Designing a nanobody against a Cellulomonas TfoX N-terminal domain-containing protein

Target sequence: MSDRSTHAAAEERLDRVAAGFADVPGVTLPSAGPRHFGTATLRVQGRIAAFTPGEHLVVKLPSDRVAELVTAGTGRPFPSGRPPMREWVEIVSDDVDAWHAYVAEALAYVGG

Starting nanobody: DVQLVESGGGLVQAGGSLRLSCAASGFTFSTSHMYWGRQAPGKGREWVSFISNKGNIKAYASSVKGRFTISRDNAKNTLYLQMNNLKPEDTALYYCAKPTDPPGGSGFSWGQGTQVTVSS

Here is the predicted structure of the unmutated complex.
């Protein structure tokens, strides 16, 4: 088993979720846009809202929202093993409905 | 208690229109993102449409794009779905949903639904 096959499954999941937001003004789907450190990204207004650097979804949210999710156990600090970035959070769940909800929240934050 | 009550469903011929409503109570509607979903007989649930809390971001499933319009009235705590050019494959139980944040994941509160039946 390789990290690439597991990562590919996560990228495919983000692609499916992101497709539902294709008509949001300024959205660039992960399949259509530039990569970030070799990882496809979901963007709005040219800014990254979500990506899958490993097996899990990482989204951009306001710092107080990130802290709330980490405290609740819903999210983890990102990146792990380094000082975390305050507006980025890794989502614990791999459930597609959960990903849809957090992607939607991130697009609303970054695009608003 | 969160309550979501859908209405406006019914029987309509293909090509027709319906407007669904979702009356919300028990939470601060204006700060919540909202969804419409549907479930056809013998199939899993699918998301139909999304609207952000301010209404500035809207999204649609590819199968309904150009035919359905989501909207909200935060003063009336009501979510809407305008459904035009209805097709038999749109036949389903339609429900609205709000996200929740249970520990270890994300969940949804959703209503009982309103039946939409589109005859050919």
């Amino acid at each position: 088993m390789s990290d690439r096959s597991t990562h590919a499954a996560a990228e495919e999941r983000l692609d499916r979720v992101a497709a539902g937001f294709a008509d949001v003004p300024g959205v660039t789907l992960p399949s259509a846009g530039p990569r970030h450190f070799g990882t496809a990204t979901l963007r709005v207004q040219g800014r990254i809202a979500a990506f899958t650097p490993g097996e899990h979804l990482v989204v951009k949210l306001p710092s107080d929202r990130v802290a709330e999710l980490v405290t609740a156990g819903t999210g983890r600090p990102f990146p792990s093993g380094r000082p975390p970035m305050r507006e980025w959070v890794e989502i614990v769940s791999d459930d597609v409905d959960a990903w849809h909800a957090y992607v939607a929240e991130a697009l609303a934050y970054v695009g608003g | 208690d969160v309550q979501l009550v859908e209405s406006g469903g019914g029987l309509v011929q293909a090509g027709g229109s319906l407007r669904l409503s979702c009356a919300a109570s028990g939470f601060t509607f204006s700060t919540s993102h909202m969804y419409w979903g549907r479930q056809a007989p013998g199939k899993g649930r699918e998301w139909v449409s999304f609207i952000s809390n301010k209404g500035n971001i809207k999204a649609y499933a590819s199968s309904v794009k150009g035919r359905f319009t989501i909207s909200r009235d935060n003063a009336k705590n009501t979510l809407y779905l305008q459904m035009n050019n209805l097709k038999p494959e749109d036949t389903a139980l339609y429900y609205c949903a709000k996200p929740t944040d249970p520990p270890g994941g994300s969940g949804f509160s959703w209503g009982q639904g309103t039946q939409v039946t589109v005859s050919s």

The site on this TfoX-domain protein is mostly helical. It offers a hydrophobic patch at Phe21, Val24, Ala104 and Ala108, along with polar residues including Asp23, Arg65, Asp97, His100 and Tyr102. Residues are numbered sequentially along each chain, not by an antibody scheme. Every structure, gain, loss and neutral result here is computed rather than measured.

1. Problem: Binder Ile57 in CDR2 rests against target Val24 and Ala108, while Gly104 in CDR3 grazes target Gly73, Thr74, Val92 and Ser93. What do Ile57Leu and Gly104Ser do together? Solution: The pair is predicted to be harmful, and the starting sequence remains the working design. The mutant has no reliable placement on the target, so contacts cannot show which substitution is responsible.

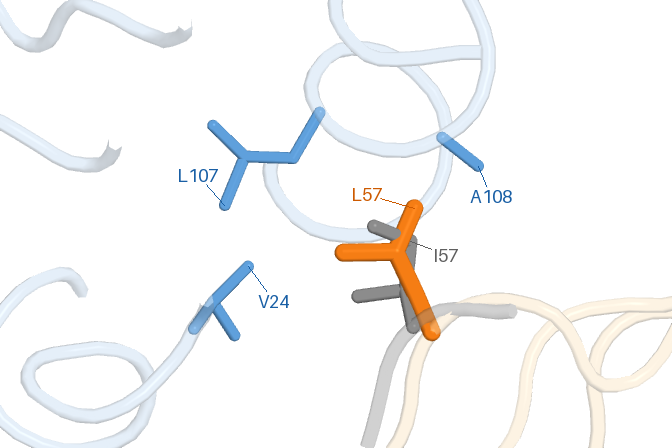
Ile57Leu, with the old side chain gray, the new one orange, and target Val24, Leu107 and Ala108 blue. Only one of the repeated predictions is pictured each time, with dashes for its possible hydrogen bonds; a bond that most other predictions lack is treated as absent in the text.

2. Problem: Binder Tyr35 in CDR1 lies against target His100 and hydrogen-bonds to it, and Ala59 in CDR2 contacts target Phe21. How does Tyr35Lys with Ala59Tyr fare? Solution: This is a poorer predicted binder and is dropped. Its position is uncertain, but either losing the aromatic partner of His100 or crowding Phe21 could account for the result.

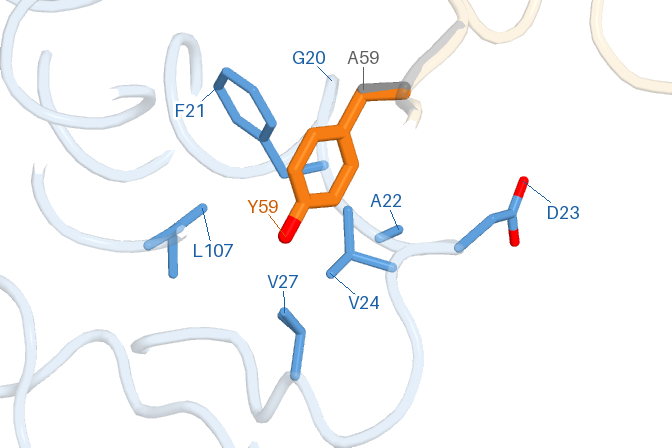
Ala59Tyr, overlaid on the earlier pose, near target Phe21, Asp23 and Val24.

3. Problem: Binder Phe50 in CDR2 meets target Phe21 and Ala104, and Pro103 in CDR3 brushes target Ala72 and Thr74. What follows from Phe50Met with Pro103Phe? Solution: The combination is predicted to be harmful and is not kept. No dependable complex emerges. Replacing proline may loosen the loop, although the two effects cannot be separated here.

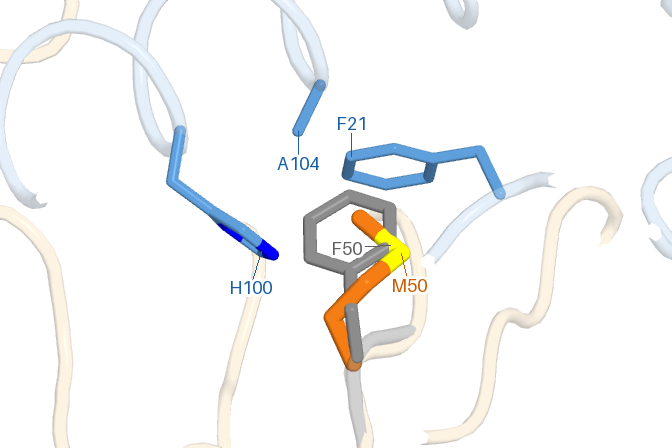
Phe50Met, overlaid on the earlier pose, near target Phe21, His100 and Ala104.

4. Problem: Binder Ser106 in CDR3 sits against target Ala98 and Tyr102. What happens with Ser106Asp? Solution: The mutant is a poorer predicted binder, so the working design stands. Its binding geometry is unresolved. One possibility is that the added negative charge is repelled by target Asp95 and Asp97.

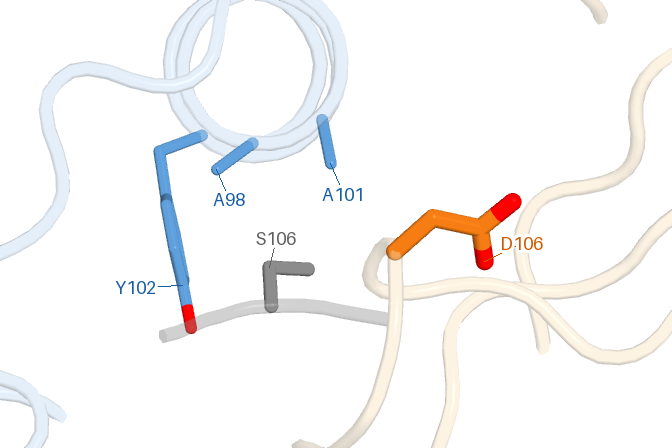
Ser106Asp, overlaid on the earlier pose, near target Ala98, Ala101 and Tyr102.

5. Problem: Binder Gly107 in CDR3 makes no consistent contact with the target. What does Gly107Pro do? Solution: It is predicted to be helpful and enters the working design. Proline settles against target Asp97 and Ala98. Binder Asp101 gains a backbone hydrogen bond to target Thr74, while binder Ser106 loses touch with Ala98. The ring probably both adds contact surface and restrains a flexible loop.

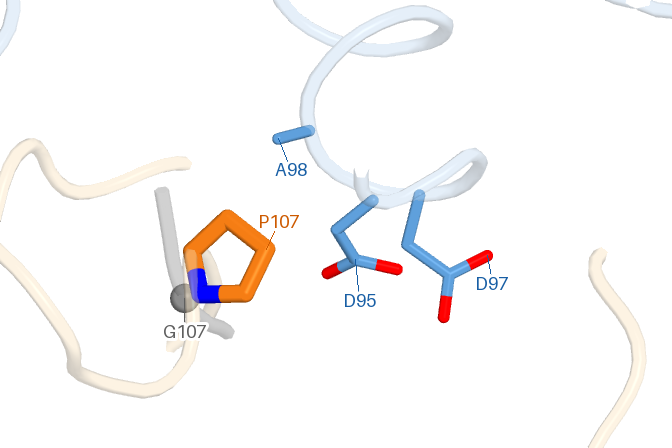
Gly107Pro beside target Asp95, Asp97 and Ala98.

6. Problem: Binder Asp101 in CDR3 forms a salt bridge with target Arg65. It also hydrogen-bonds to the target's Tyr102 and Thr74, touches Leu69 and lies near the similarly charged Glu68. How does Asp101Ser compare? Solution: Predicted to be harmful, it is discarded. Serine retains only a faint contact with Arg65, which suggests it is too short to span this polar site.

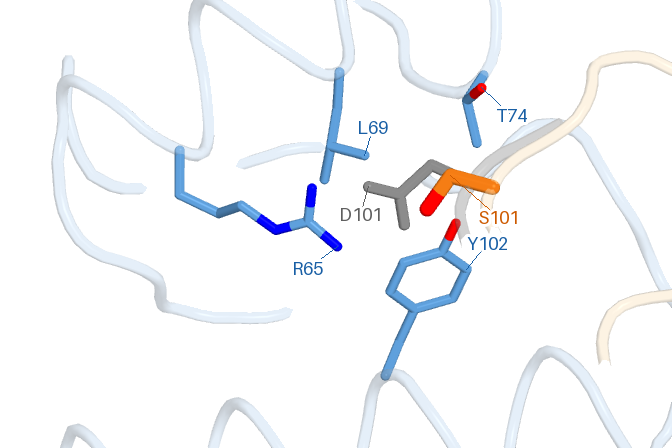
Asp101Ser among target Arg65, Leu69, Thr74 and Tyr102.

7. Problem: Binder Ala59 offers just a methyl group to target Phe21. What is the effect of Ala59Arg? Solution: The mutant is a far poorer predicted binder and is set aside. It cannot be placed with confidence. Together with the earlier tyrosine-containing mutant, this suggests little room for a large side chain here.

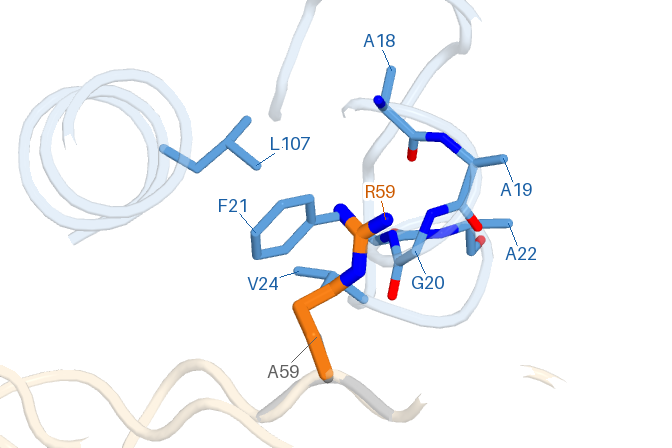
Ala59Arg, overlaid on the earlier pose, near target Gly20, Phe21 and Val24.

8. Problem: Binder Lys58 in CDR2 only skims target Val24, as binder Pro103 does target Ala72 and Thr74. What comes of Lys58Phe with Pro103Leu? Solution: Together they are predicted to be very harmful, and neither is kept. The model gives no trustworthy arrangement. Both mutants lacking Pro103 lose ground, hinting that it shapes CDR3, but each also carries another substitution.

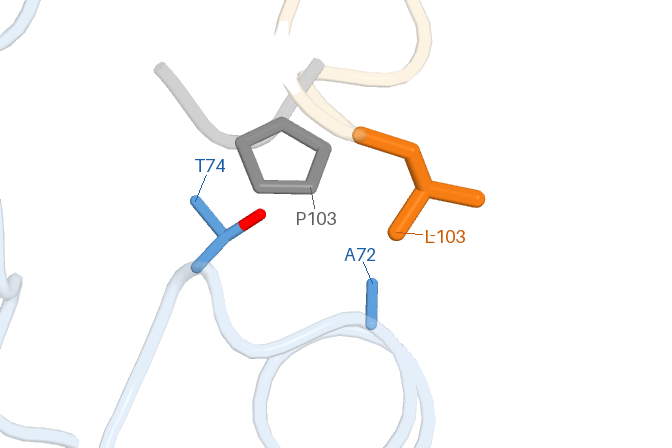
Pro103Leu, overlaid on the earlier pose, near target Ala72 and Thr74.

9. Problem: Binder Ile57 still contacts target Val24 and Ala108. What does Ile57Leu do alone? Solution: It gives a better predicted binder, which becomes the working design. Leucine keeps both contacts and also reaches target Leu107, perhaps because branching farther from the backbone suits this patch. That casts suspicion on Gly104Ser in the first mutant, though the binder has since acquired Pro107.

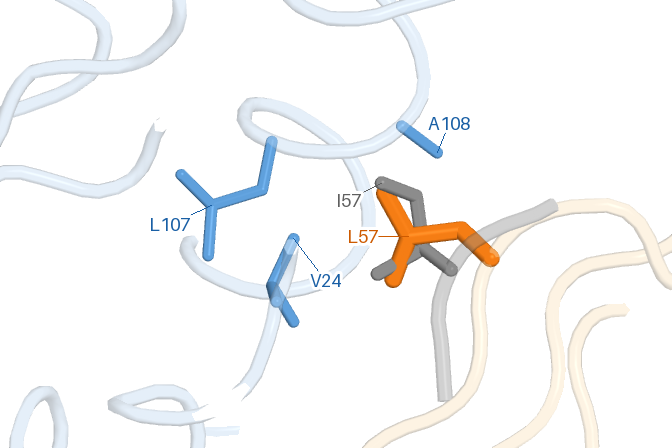
Ile57Leu beside target Val24, Leu107 and Ala108.

10. Problem: Binder Ser52 in CDR2 hardly reaches target Ala108, whereas binder Asp101 engages target Arg65, Leu69, Thr74 and Tyr102. What about Ser52Ile with Asp101Val? Solution: This much poorer predicted binder is rejected. It has no well-defined bound position. Valine's side chain cannot form hydrogen bonds or a salt bridge, which is a plausible cause, but isoleucine's added bulk may also matter.

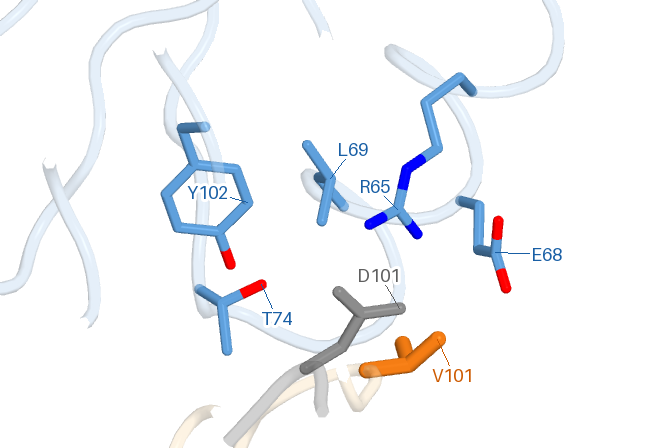
Asp101Val among target Arg65, Glu68, Leu69, Thr74 and Tyr102.

11. Problem: Binder Lys58 has only its glancing contact with target Val24. How does Lys58Ile turn out? Solution: The substitution is predicted to be helpful and is carried forward. Isoleucine touches Val24 just as lightly, so the contacts do not explain the gain.

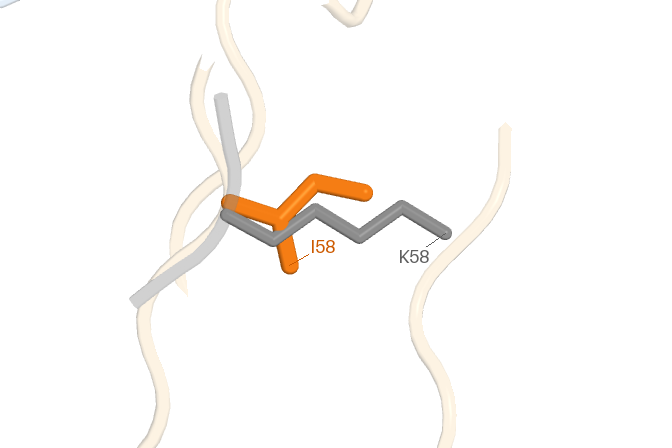
Lys58Ile, with no target residue close enough to be drawn.

12. Problem: Binder His33 in CDR1 leans on target Glu105, and binder Phe50 on target Phe21 and Ala104. What results from His33Phe with Phe50Met? Solution: The mutant is a far better predicted binder and takes over as the working design. Phe33 covers target Ala104, Glu105 and Ala108, while Met50 keeps only Phe21. Binder Leu57 gains target Ala104, and binder Pro107 gains target Asp95. On the other hand, binder Tyr35 loses a hydrogen bond to the backbone of target His100, and binder Asp101 now lies near the negative Glu105. A more hydrophobic ring may suit the alanine-rich helix face, with flexible methionine accommodating it, but neither substitution can take the credit alone.

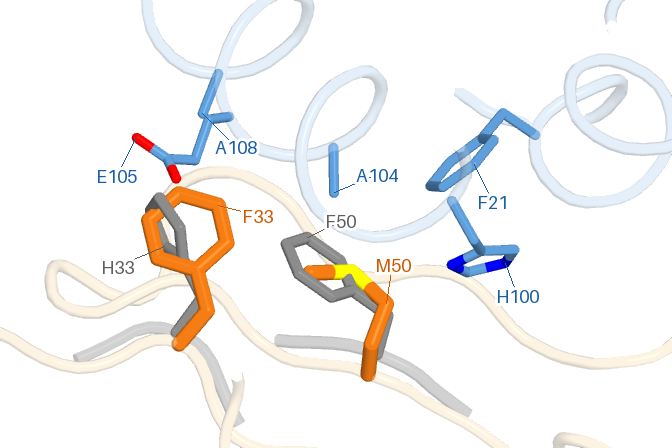
His33Phe and Phe50Met with target Phe21, His100, Ala104, Glu105 and Ala108.

13. Problem: Binder Pro99 in CDR3 rests on target Ala101. What does Pro99Phe bring? Solution: It is predicted to be harmful, so proline stays. Phenylalanine touches target Ala98, Ala101 and Tyr102. However, binder Tyr35 loses its packing and hydrogen bond with target His100, and binder Asp101 leaves target Leu69. The larger ring seems to make its contacts at the expense of others.

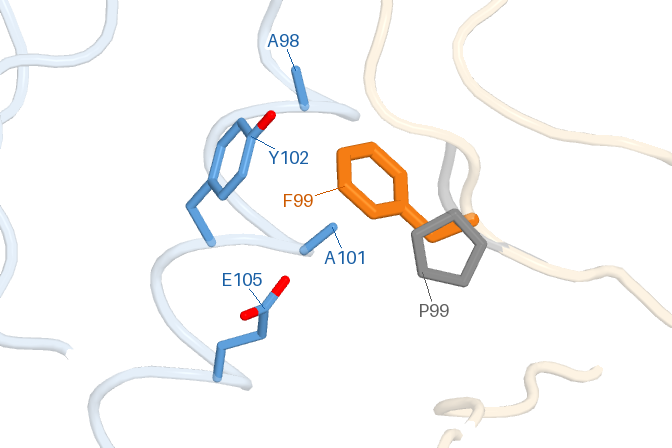
Pro99Phe beside target Ala98, Ala101, Tyr102 and Glu105.

14. Problem: Binder Phe33 lies across target Ala104, Glu105 and Ala108. Where does Phe33Ser lead? Solution: It yields a far poorer predicted binder, and phenylalanine is retained. No convincing bound structure is found. Small, polar serine presumably leaves this helix face uncovered.

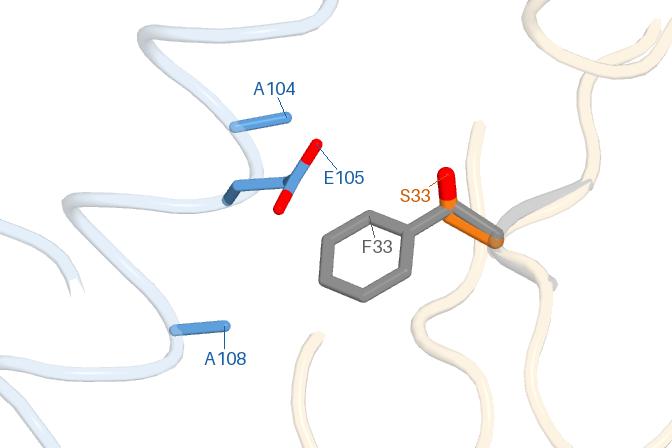
Phe33Ser, overlaid on the earlier pose, near target Ala104, Glu105 and Ala108.

15. Problem: Binder Asp101 pairs with target Arg65, contacts target Leu69, Thr74 and Tyr102, and sits near target Glu105. What does Asp101Asn do? Solution: It is predicted to be harmless, with no clear gain, so the working design keeps aspartate. Asparagine contacts only Tyr102. Binder Pro103 gains packing against Thr74, and binder Trp47 loses packing against target Asp97. The salt bridge thus appears dispensable here, perhaps because removing the charge also relieves repulsion from Glu105.

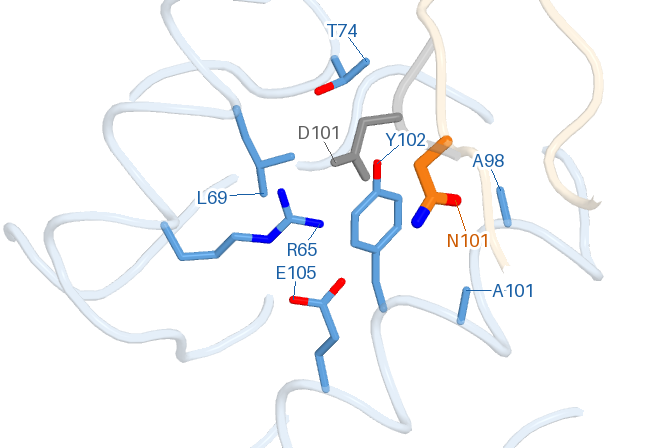
Asp101Asn among target Arg65, Leu69, Thr74, Tyr102 and Glu105.

16. Problem: Binder Pro107 meets target Asp95, Asp97 and Ala98. How does Pro107Ala fare? Solution: The mutant is about as good a predicted binder, and the working design is unchanged. Alanine keeps Asp97 and Ala98 but not Asp95, and binder Trp47 loses its packing against Asp97. This suggests that proline's advantage over glycine comes from having a small side chain and does not require the ring.

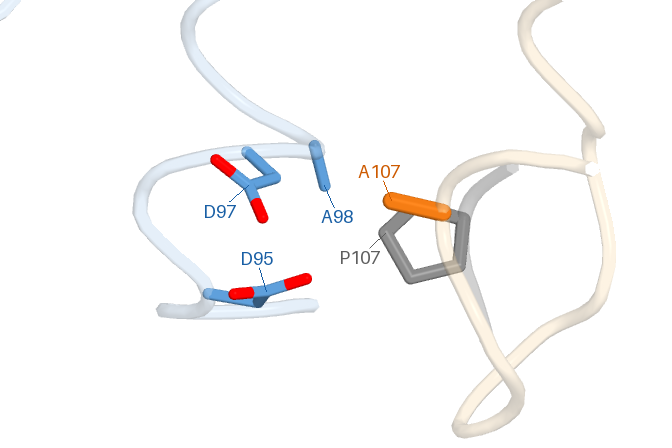
Pro107Ala beside target Asp95, Asp97 and Ala98.

The best design overall is mutant 12, which carries His33Phe, Phe50Met, Ile57Leu, Lys58Ile and Gly107Pro. It is a far better predicted binder than the start, with a confidently modelled interface.

Final sequence: DVQLVESGGGLVQAGGSLRLSCAASGFTFSTSFMYWGRQAPGKGREWVSMISNKGNLIAYASSVKGRFTISRDNAKNTLYLQMNNLKPEDTALYYCAKPTDPPGGSPFSWGQGTQVTVSS

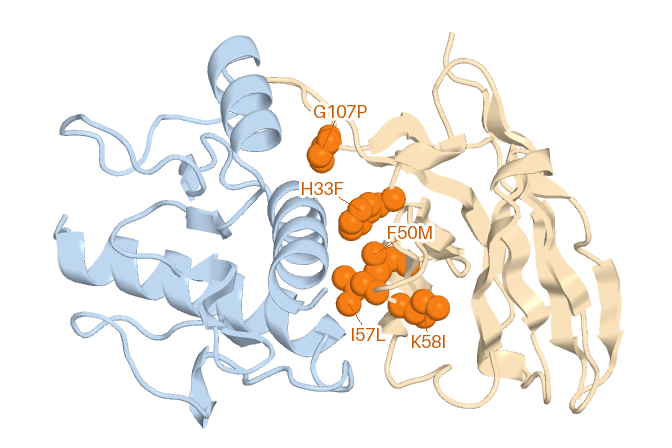
The final complex, with the target pale blue, the binder pale orange and the side chains that differ from the start as orange spheres.

What does this target want from a binder? The predictions favor hydrophobic cover for its Phe21, Val24, Ala104 and Ala108, supplied by the binder's aromatic Phe33, flexible Met50, Leu57 and small Ala59. They also prefer isoleucine to lysine at binder position 58, for no evident contact reason. In CDR3 they favor proline at 99, aspartate or asparagine at 101 facing target Tyr102, and proline or alanine at 107 against target Asp97 and Ala98.

Around these, the modelled interface pairs binder Tyr35 with target His100, binder Trp47 and Phe108 with target Asp97, binder Asn56 with the backbone of target Ala108, and binder Lys65 with target Asp23, though none of these is tested alone.

On the binder, the predictions argue against serine at 33 or 101, arginine at 59, phenylalanine at 99 and aspartate at 106. Less certainly, since the evidence comes from paired substitutions, they favor leaving Pro103 and Gly104 in place.